# Fitting an antibody to a HEPN domain

The surface this antibody covers is mostly helical, a mix of small hydrophobic side chains and charged or polar ones, with a short stretch of strand alongside. It belongs to the pEK499-p136 HEPN domain-containing protein from Mesorhizobium. The binder is an Fv, the paired variable domains of a heavy and a light chain.

Target sequence: MGDESAPEPNMRDLMAPVAYVLLHWGWLEEEVRARIKAIEPDRQLSEQSVWVHWREVEPGACQRIRTNIEMLVDVRNCLAHGLCGANADPRSGNEPHVVCHAGASQRHFNISELEQVADALHVARNAVRDGRI

Starting antibody: VH: QITLKESGPTLVKPTQTLTLTCTFSGFSLSTRSLSVSWIRQPPGKALEWLASILRFDGTVNNPSLKSRLTVTKDTSKNQVVLTMTNMDPVDTATYYCARVGISRRTYSLKIIWGQGTLVTVSS VL: DIQMTQSPSSLSTSVGDRVTITCRASQDISKYLAWYQQKPGKAPKLLIYAANTLQSGVASRFSGSGSGTDFTFTISSLQPEDVATYFCQQYNYKPWTFGQGTKLEIK

All structures and binding verdicts here are computed predictions, with no experiment behind them. Each step compares one mutation with the current lead, the best-ranked design so far. Antibody residues carry H: or L: for their chain, and target residues have no prefix. Numbering runs sequentially along each chain.

## The light chain beside V123

Step 1 is L:K94Y, in CDR-L3, where the lysine rests against V123. Relative to the current lead, it makes the predicted interaction far weaker and is dropped. The variant has no reliable bound arrangement, so there are no contacts to explain the loss.

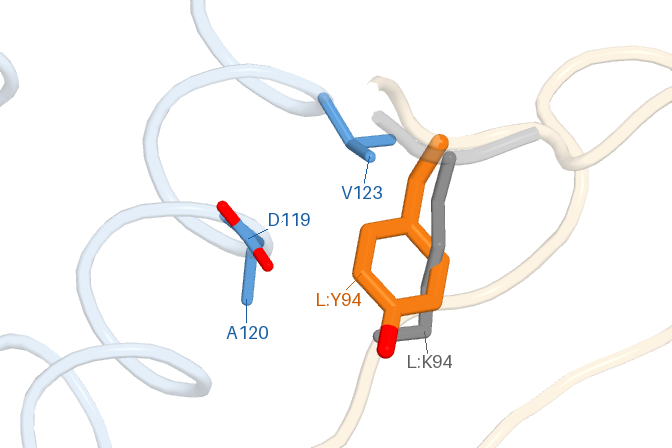
L:K94Y laid onto the earlier pose, with the old side chain in gray, the new one in orange, and target residues D119, A120 and V123 in blue. These views use one predicted model apiece and draw its polar contacts as dashes; only those that persist from model to model count as bonds in the text.

Step 2, L:K94F, replaces the same lysine beside V123. Predicted binding improves, and this becomes the current lead. The phenylalanine keeps the V123 contact, while H:R55 now leans on Q116 and H:F56 on L72. A nonpolar ring plausibly suits the valine, and since tyrosine differs only by a hydroxyl, that group may be hard to accommodate here.

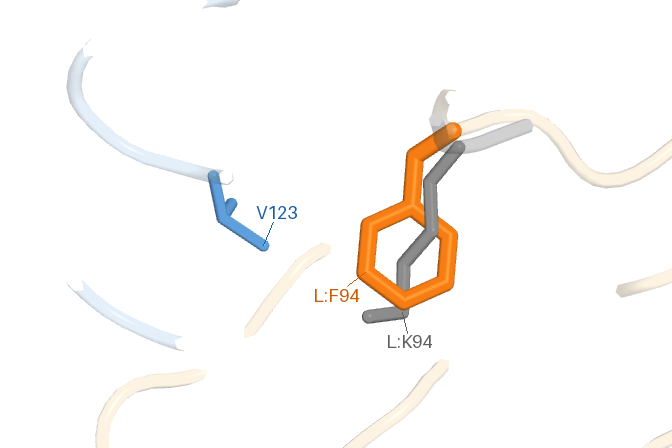
L:K94F beside V123, with the old binder laid onto the new pose.

## CDR-H3 near E115, and the CDR-L3 proline

Step 3 is H:S103L, at a CDR-H3 serine that only grazes E115. The computed verdict on binding is unfavorable, so the serine stays. Leucine reaches I111, but H:R55 loses its contact with Q116, a trade that may not pay.

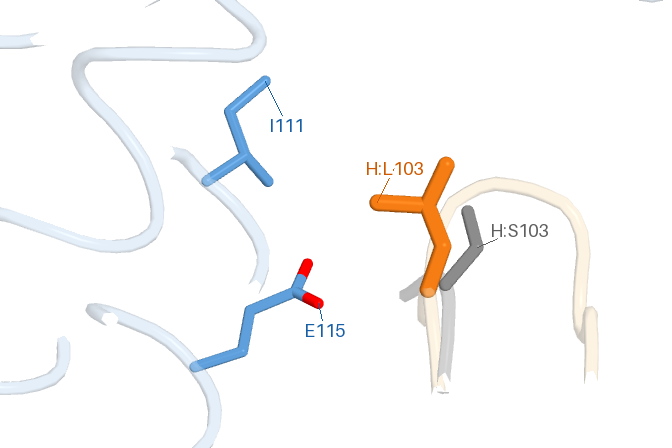
H:S103L with I111 and E115, overlaid in the new pose.

Step 4, H:I102F, changes the neighboring isoleucine, also in marginal contact with E115. It makes the modelled interaction weaker than the current lead's and is set aside. The new residue sits against Q116 and makes a backbone hydrogen bond to S112. The antibody shifts, bringing H:P63 to V123, and H:R55 exchanges its Q116 contact for a hydrogen bond to the backbone of H108. Making room for the ring may cost more than these contacts return.

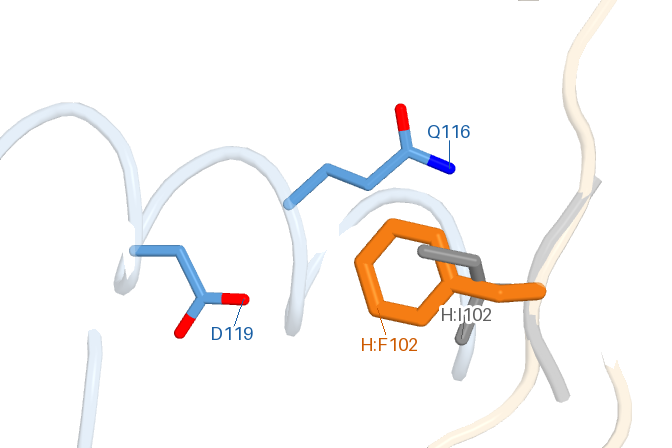
H:I102F with Q116 and D119, overlaid in the new pose.

Step 5 is L:P95S, at a CDR-L3 proline with no consistent target contact. Predicted binding weakens sharply, and the proline is kept. No dependable pose emerges for the variant. Proline restricts the backbone, so it may hold the loop in a shape that presents L:F94 to the target.

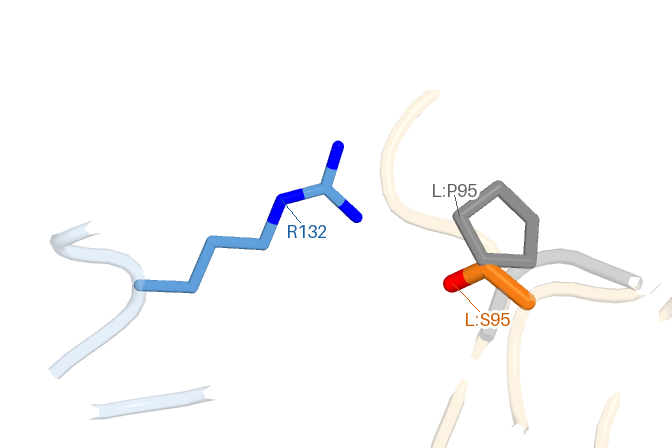
L:P95S and R132, with the variant laid onto the earlier pose.

## The heavy chain along E113 to V123

Step 6, H:R55I, replaces a CDR-H2 arginine lying against E113 and Q116. The binding prediction is favorable, and the mutation joins the current lead. Isoleucine keeps both contacts and adds a backbone hydrogen bond to Q116. As the pose shifts, H:S33 gains a backbone hydrogen bond to S112, H:L54 meets A120 and H:F56 meets F109. The benefit may come from how the loops settle in this particular design.

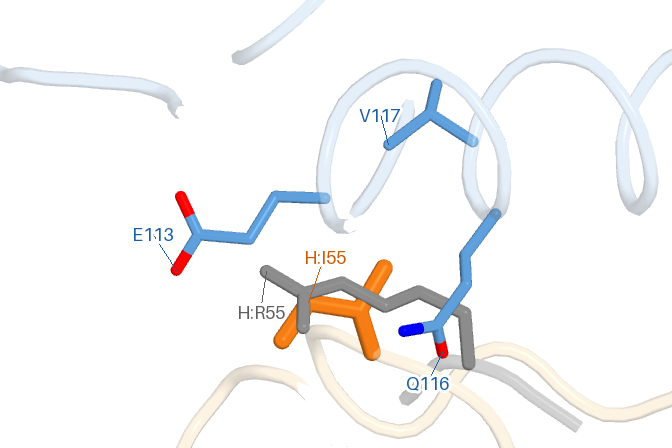
H:R55I with E113, Q116 and V117.

Step 7, H:S103W, returns to the serine at the edge of E115. It leaves the predicted interaction neither stronger nor weaker, and is not adopted. Tryptophan only brushes S112 and E115. Bulk alone therefore seems a poor explanation for leucine's result, although the two were tried in different leads.

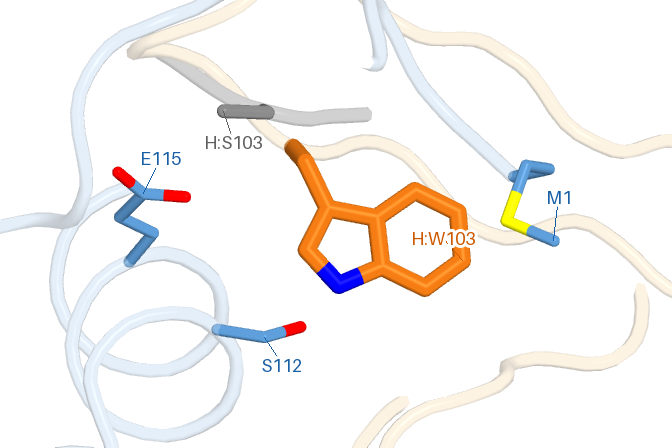
H:S103W with M1, S112 and E115.

Step 8 is H:L54I, at a CDR-H2 leucine touching A120. Modelled binding holds steady, and leucine stays. Isoleucine contacts Q116 instead, and H:T106 picks up D3, while H:S33 loses its backbone hydrogen bonds to S112 and Q116. The gains and losses appear to cancel.

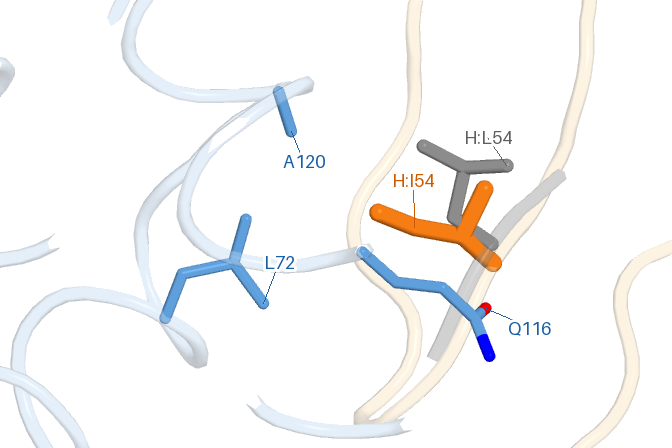
H:L54I with L72, Q116 and A120.

Step 9, H:V60I, enlarges a CDR-H2 valine that covers A120 and V123. The predicted effect on binding is neutral, so the current lead stands. Isoleucine covers the same residues, suggesting that the extra carbon adds little. Elsewhere H:L54 gains Q116, while H:R32 stops packing against E113 and H:S33 again loses its backbone hydrogen bonds.

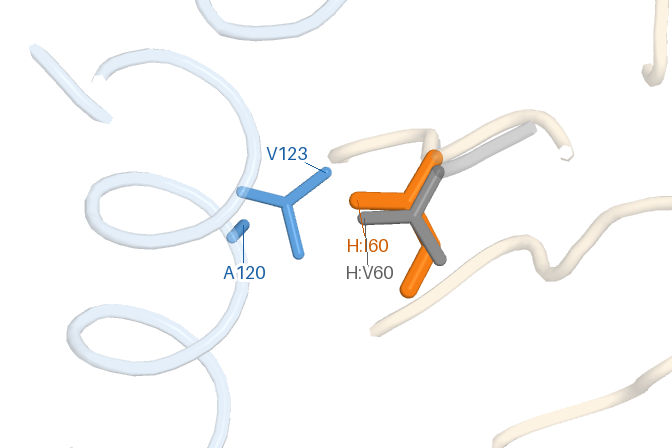
H:V60I with A120 and V123.

## Around L72, and out to CDR-L2

Step 10 is H:G58I, at a CDR-H2 glycine that scarcely reaches N68 and L72. Relative to the current lead, it makes the predicted interaction stronger, and it is carried forward. Isoleucine lies against L72, probably supplying hydrophobic contact that glycine cannot. That seems to outweigh the loss of the H:L54 contact with A120, the H:F56 contact with L72, and a hydrogen bond between the backbones of H:T59 and N68.

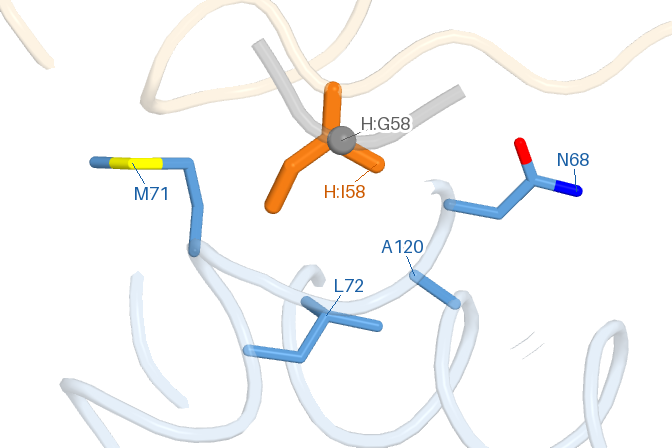
H:G58I with N68, M71, L72 and A120.

Step 11, L:T53I, changes a CDR-L2 threonine that makes no lasting contact with the target. Predicted binding is essentially unchanged, and threonine remains. Isoleucine finds no regular partner either, so this position probably lies outside the working interface.

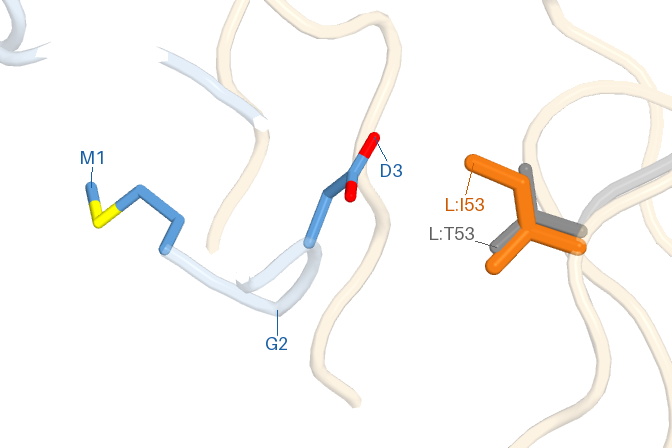
L:T53I with the target's M1, G2 and D3.

Step 12, H:I58V, shortens the isoleucine resting on L72. The computed call on binding is neutral, and isoleucine is retained. Valine touches N68, L72 and A120. Around it, H:L54 gains A120, H:I55 gains V117 and H:F56 trades F109 for L72, while the H:I55 backbone bond to Q116 and the L:Y93 contact with H122 disappear. Either branched hydrophobic side chain seems able to serve this patch.

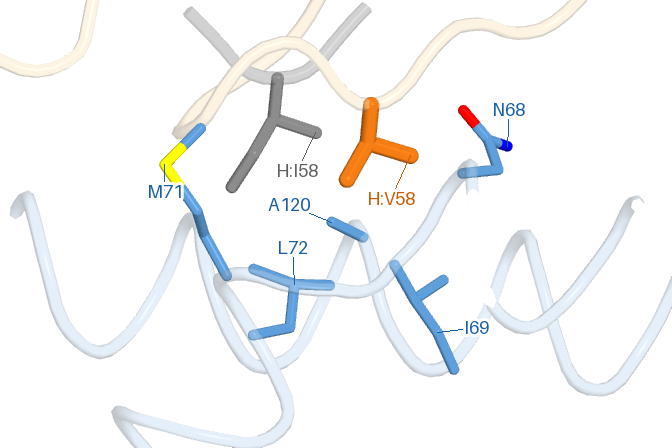
H:I58V with N68, I69, M71, L72 and A120.

## The residues facing E113

Step 13 is H:I55D, replacing the isoleucine that contacts E113 and Q116 and bonds to Q116 through its backbone. It makes the modelled interaction far weaker than the current lead's and is rejected. The antibody takes a different pose, with the aspartate touching and hydrogen bonding to N68. A likely cause is repulsion between the new carboxylate and E113 in the original arrangement.

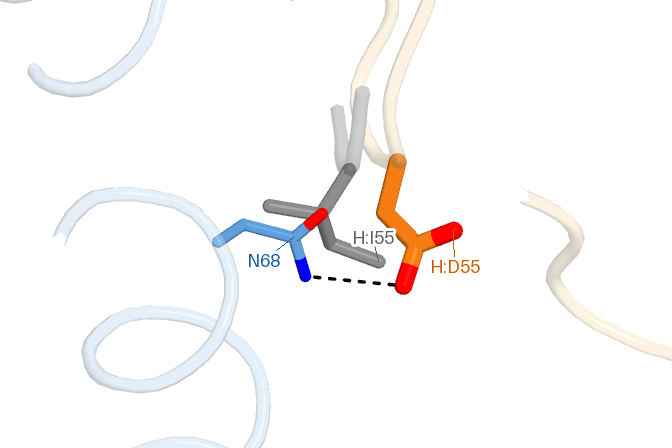
H:I55D beside N68, with the old binder laid onto the new pose.

Step 14, H:R32K, alters a CDR-H1 arginine that forms a salt bridge with E113. Predicted binding holds steady, and arginine stays. Lysine keeps the positive charge but has no stable target contact, which hints that the salt bridge contributes little.

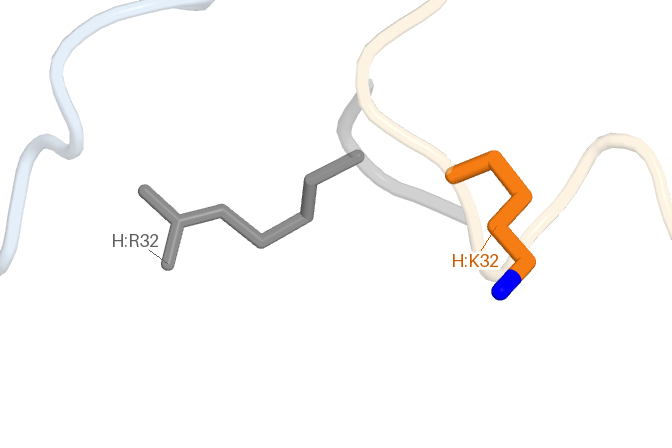
H:R32K overlaid in the new pose, with no target residue near enough to draw.

Step 15, H:R32Q, removes the charge from that same partner of E113. The binding prediction is neutral, leaving the current lead in place. Glutamine also makes no persistent contact, while H:F56 gains E113 and H:V60 gains A120. These may compensate, or the bridge may simply be dispensable, as salt bridges exposed to water often are.

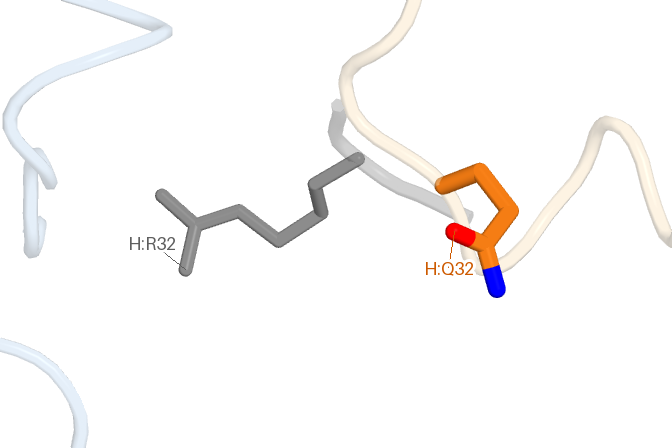
H:R32Q overlaid in the new pose, with no target residue in drawing range.

Step 16, H:I55R, puts arginine back in place of the isoleucine against E113 and Q116. It makes the predicted interaction neither stronger nor weaker, so isoleucine stays. Arginine forms a salt bridge with E113 and keeps the backbone bond to Q116, while H:L54 gains Q116, H:F56 gains E113 and H:V60 gains A120. Isoleucine's advantage in step 6 thus appears to depend on context. The lead has since acquired H:G58I, which may help seat the loop with either residue.

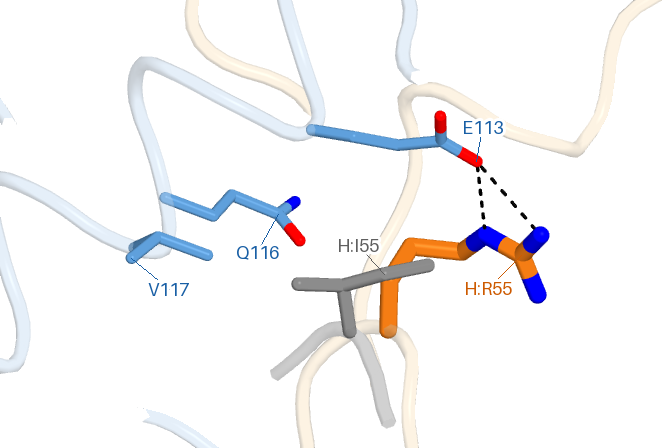
H:I55R with E113, Q116 and V117.

## CDR-H3 and the target's N-terminal region

Step 17 is H:R105F, at a CDR-H3 arginine that lies along P9 and D13 and hydrogen bonds to the backbone of P7. Predicted binding improves, and the variant becomes the current lead. The ring settles against A16 and Y20, a helical surface that plausibly offers better nonpolar packing. The pose shifts too: H:L34 gains a backbone hydrogen bond to Q116, and H:L54 reaches A120 and V123. H:I55 gives up its E113 contact and its backbone bond to Q116, and H:F56 leaves F109. The gain may therefore reflect the rearrangement as well as the ring's own contacts.

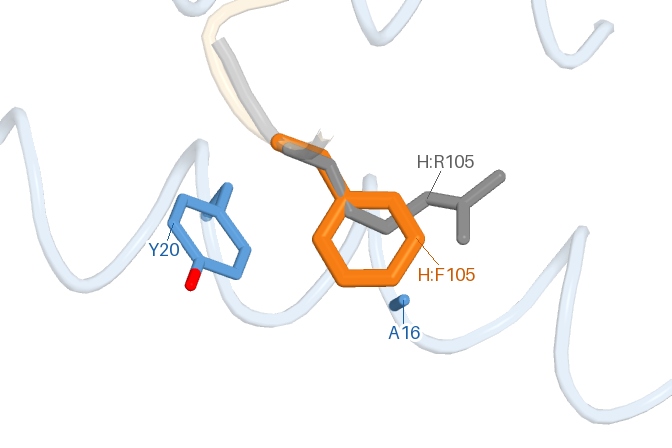
H:R105F with A16 and Y20, overlaid in the new pose.

## The interface as a whole

The best design of the series is H:R55I/H:G58I/H:R105F/L:K94F. It is predicted to bind far better than the starting antibody, and its interface is modelled with confidence.

Its sequence: VH: QITLKESGPTLVKPTQTLTLTCTFSGFSLSTRSLSVSWIRQPPGKALEWLASILIFDITVNNPSLKSRLTVTKDTSKNQVVLTMTNMDPVDTATYYCARVGISRFTYSLKIIWGQGTLVTVSS VL: DIQMTQSPSSLSTSVGDRVTITCRASQDISKYLAWYQQKPGKAPKLLIYAANTLQSGVASRFSGSGSGTDFTFTISSLQPEDVATYFCQQYNYFPWTFGQGTKLEIK

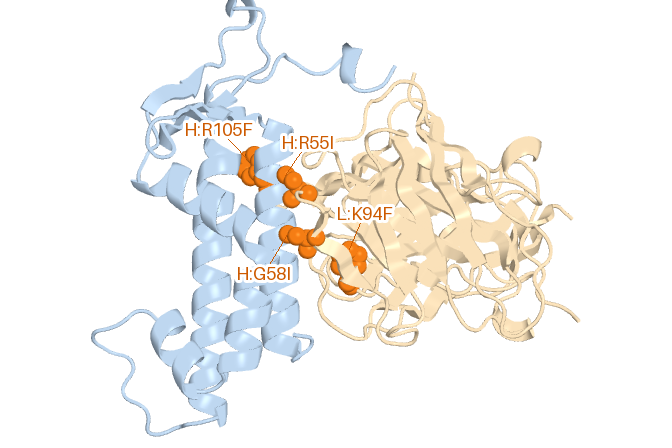
The final complex, with the target in pale blue, the antibody in pale orange, and side chains that differ from the start as orange spheres.

The predictions favor hydrophobic side chains against this target's helices. Phenylalanine suits both L:94, against V123, and H:105, against A16 and Y20. In CDR-H2, isoleucine or valine at H:58 covers L72. H:55 lies on Q116 and V117 as isoleucine, and also accepts arginine in the design where H:G58I has just been added. H:L54 on A120 and V123, and H:F56 on M71, L72 and V75, complete this patch, although H:F56 is never varied.

Polar contacts accompany that packing in the final model. H:L34 bonds to Q116, H:S103 to E115 and L:N92 to H122, while H:R104 pairs with D119 and L:D1 with R132. Most are untested, and the apparently dispensable H:R32 salt bridge is a reason not to assume that each one matters.

The predictions argue against an acidic residue at H:55, tyrosine at L:94, serine in place of L:P95, phenylalanine at H:102 and leucine at H:103. They favor added hydrophobicity selectively, where the side chain meets a matching nonpolar patch and the surrounding loops can settle around it.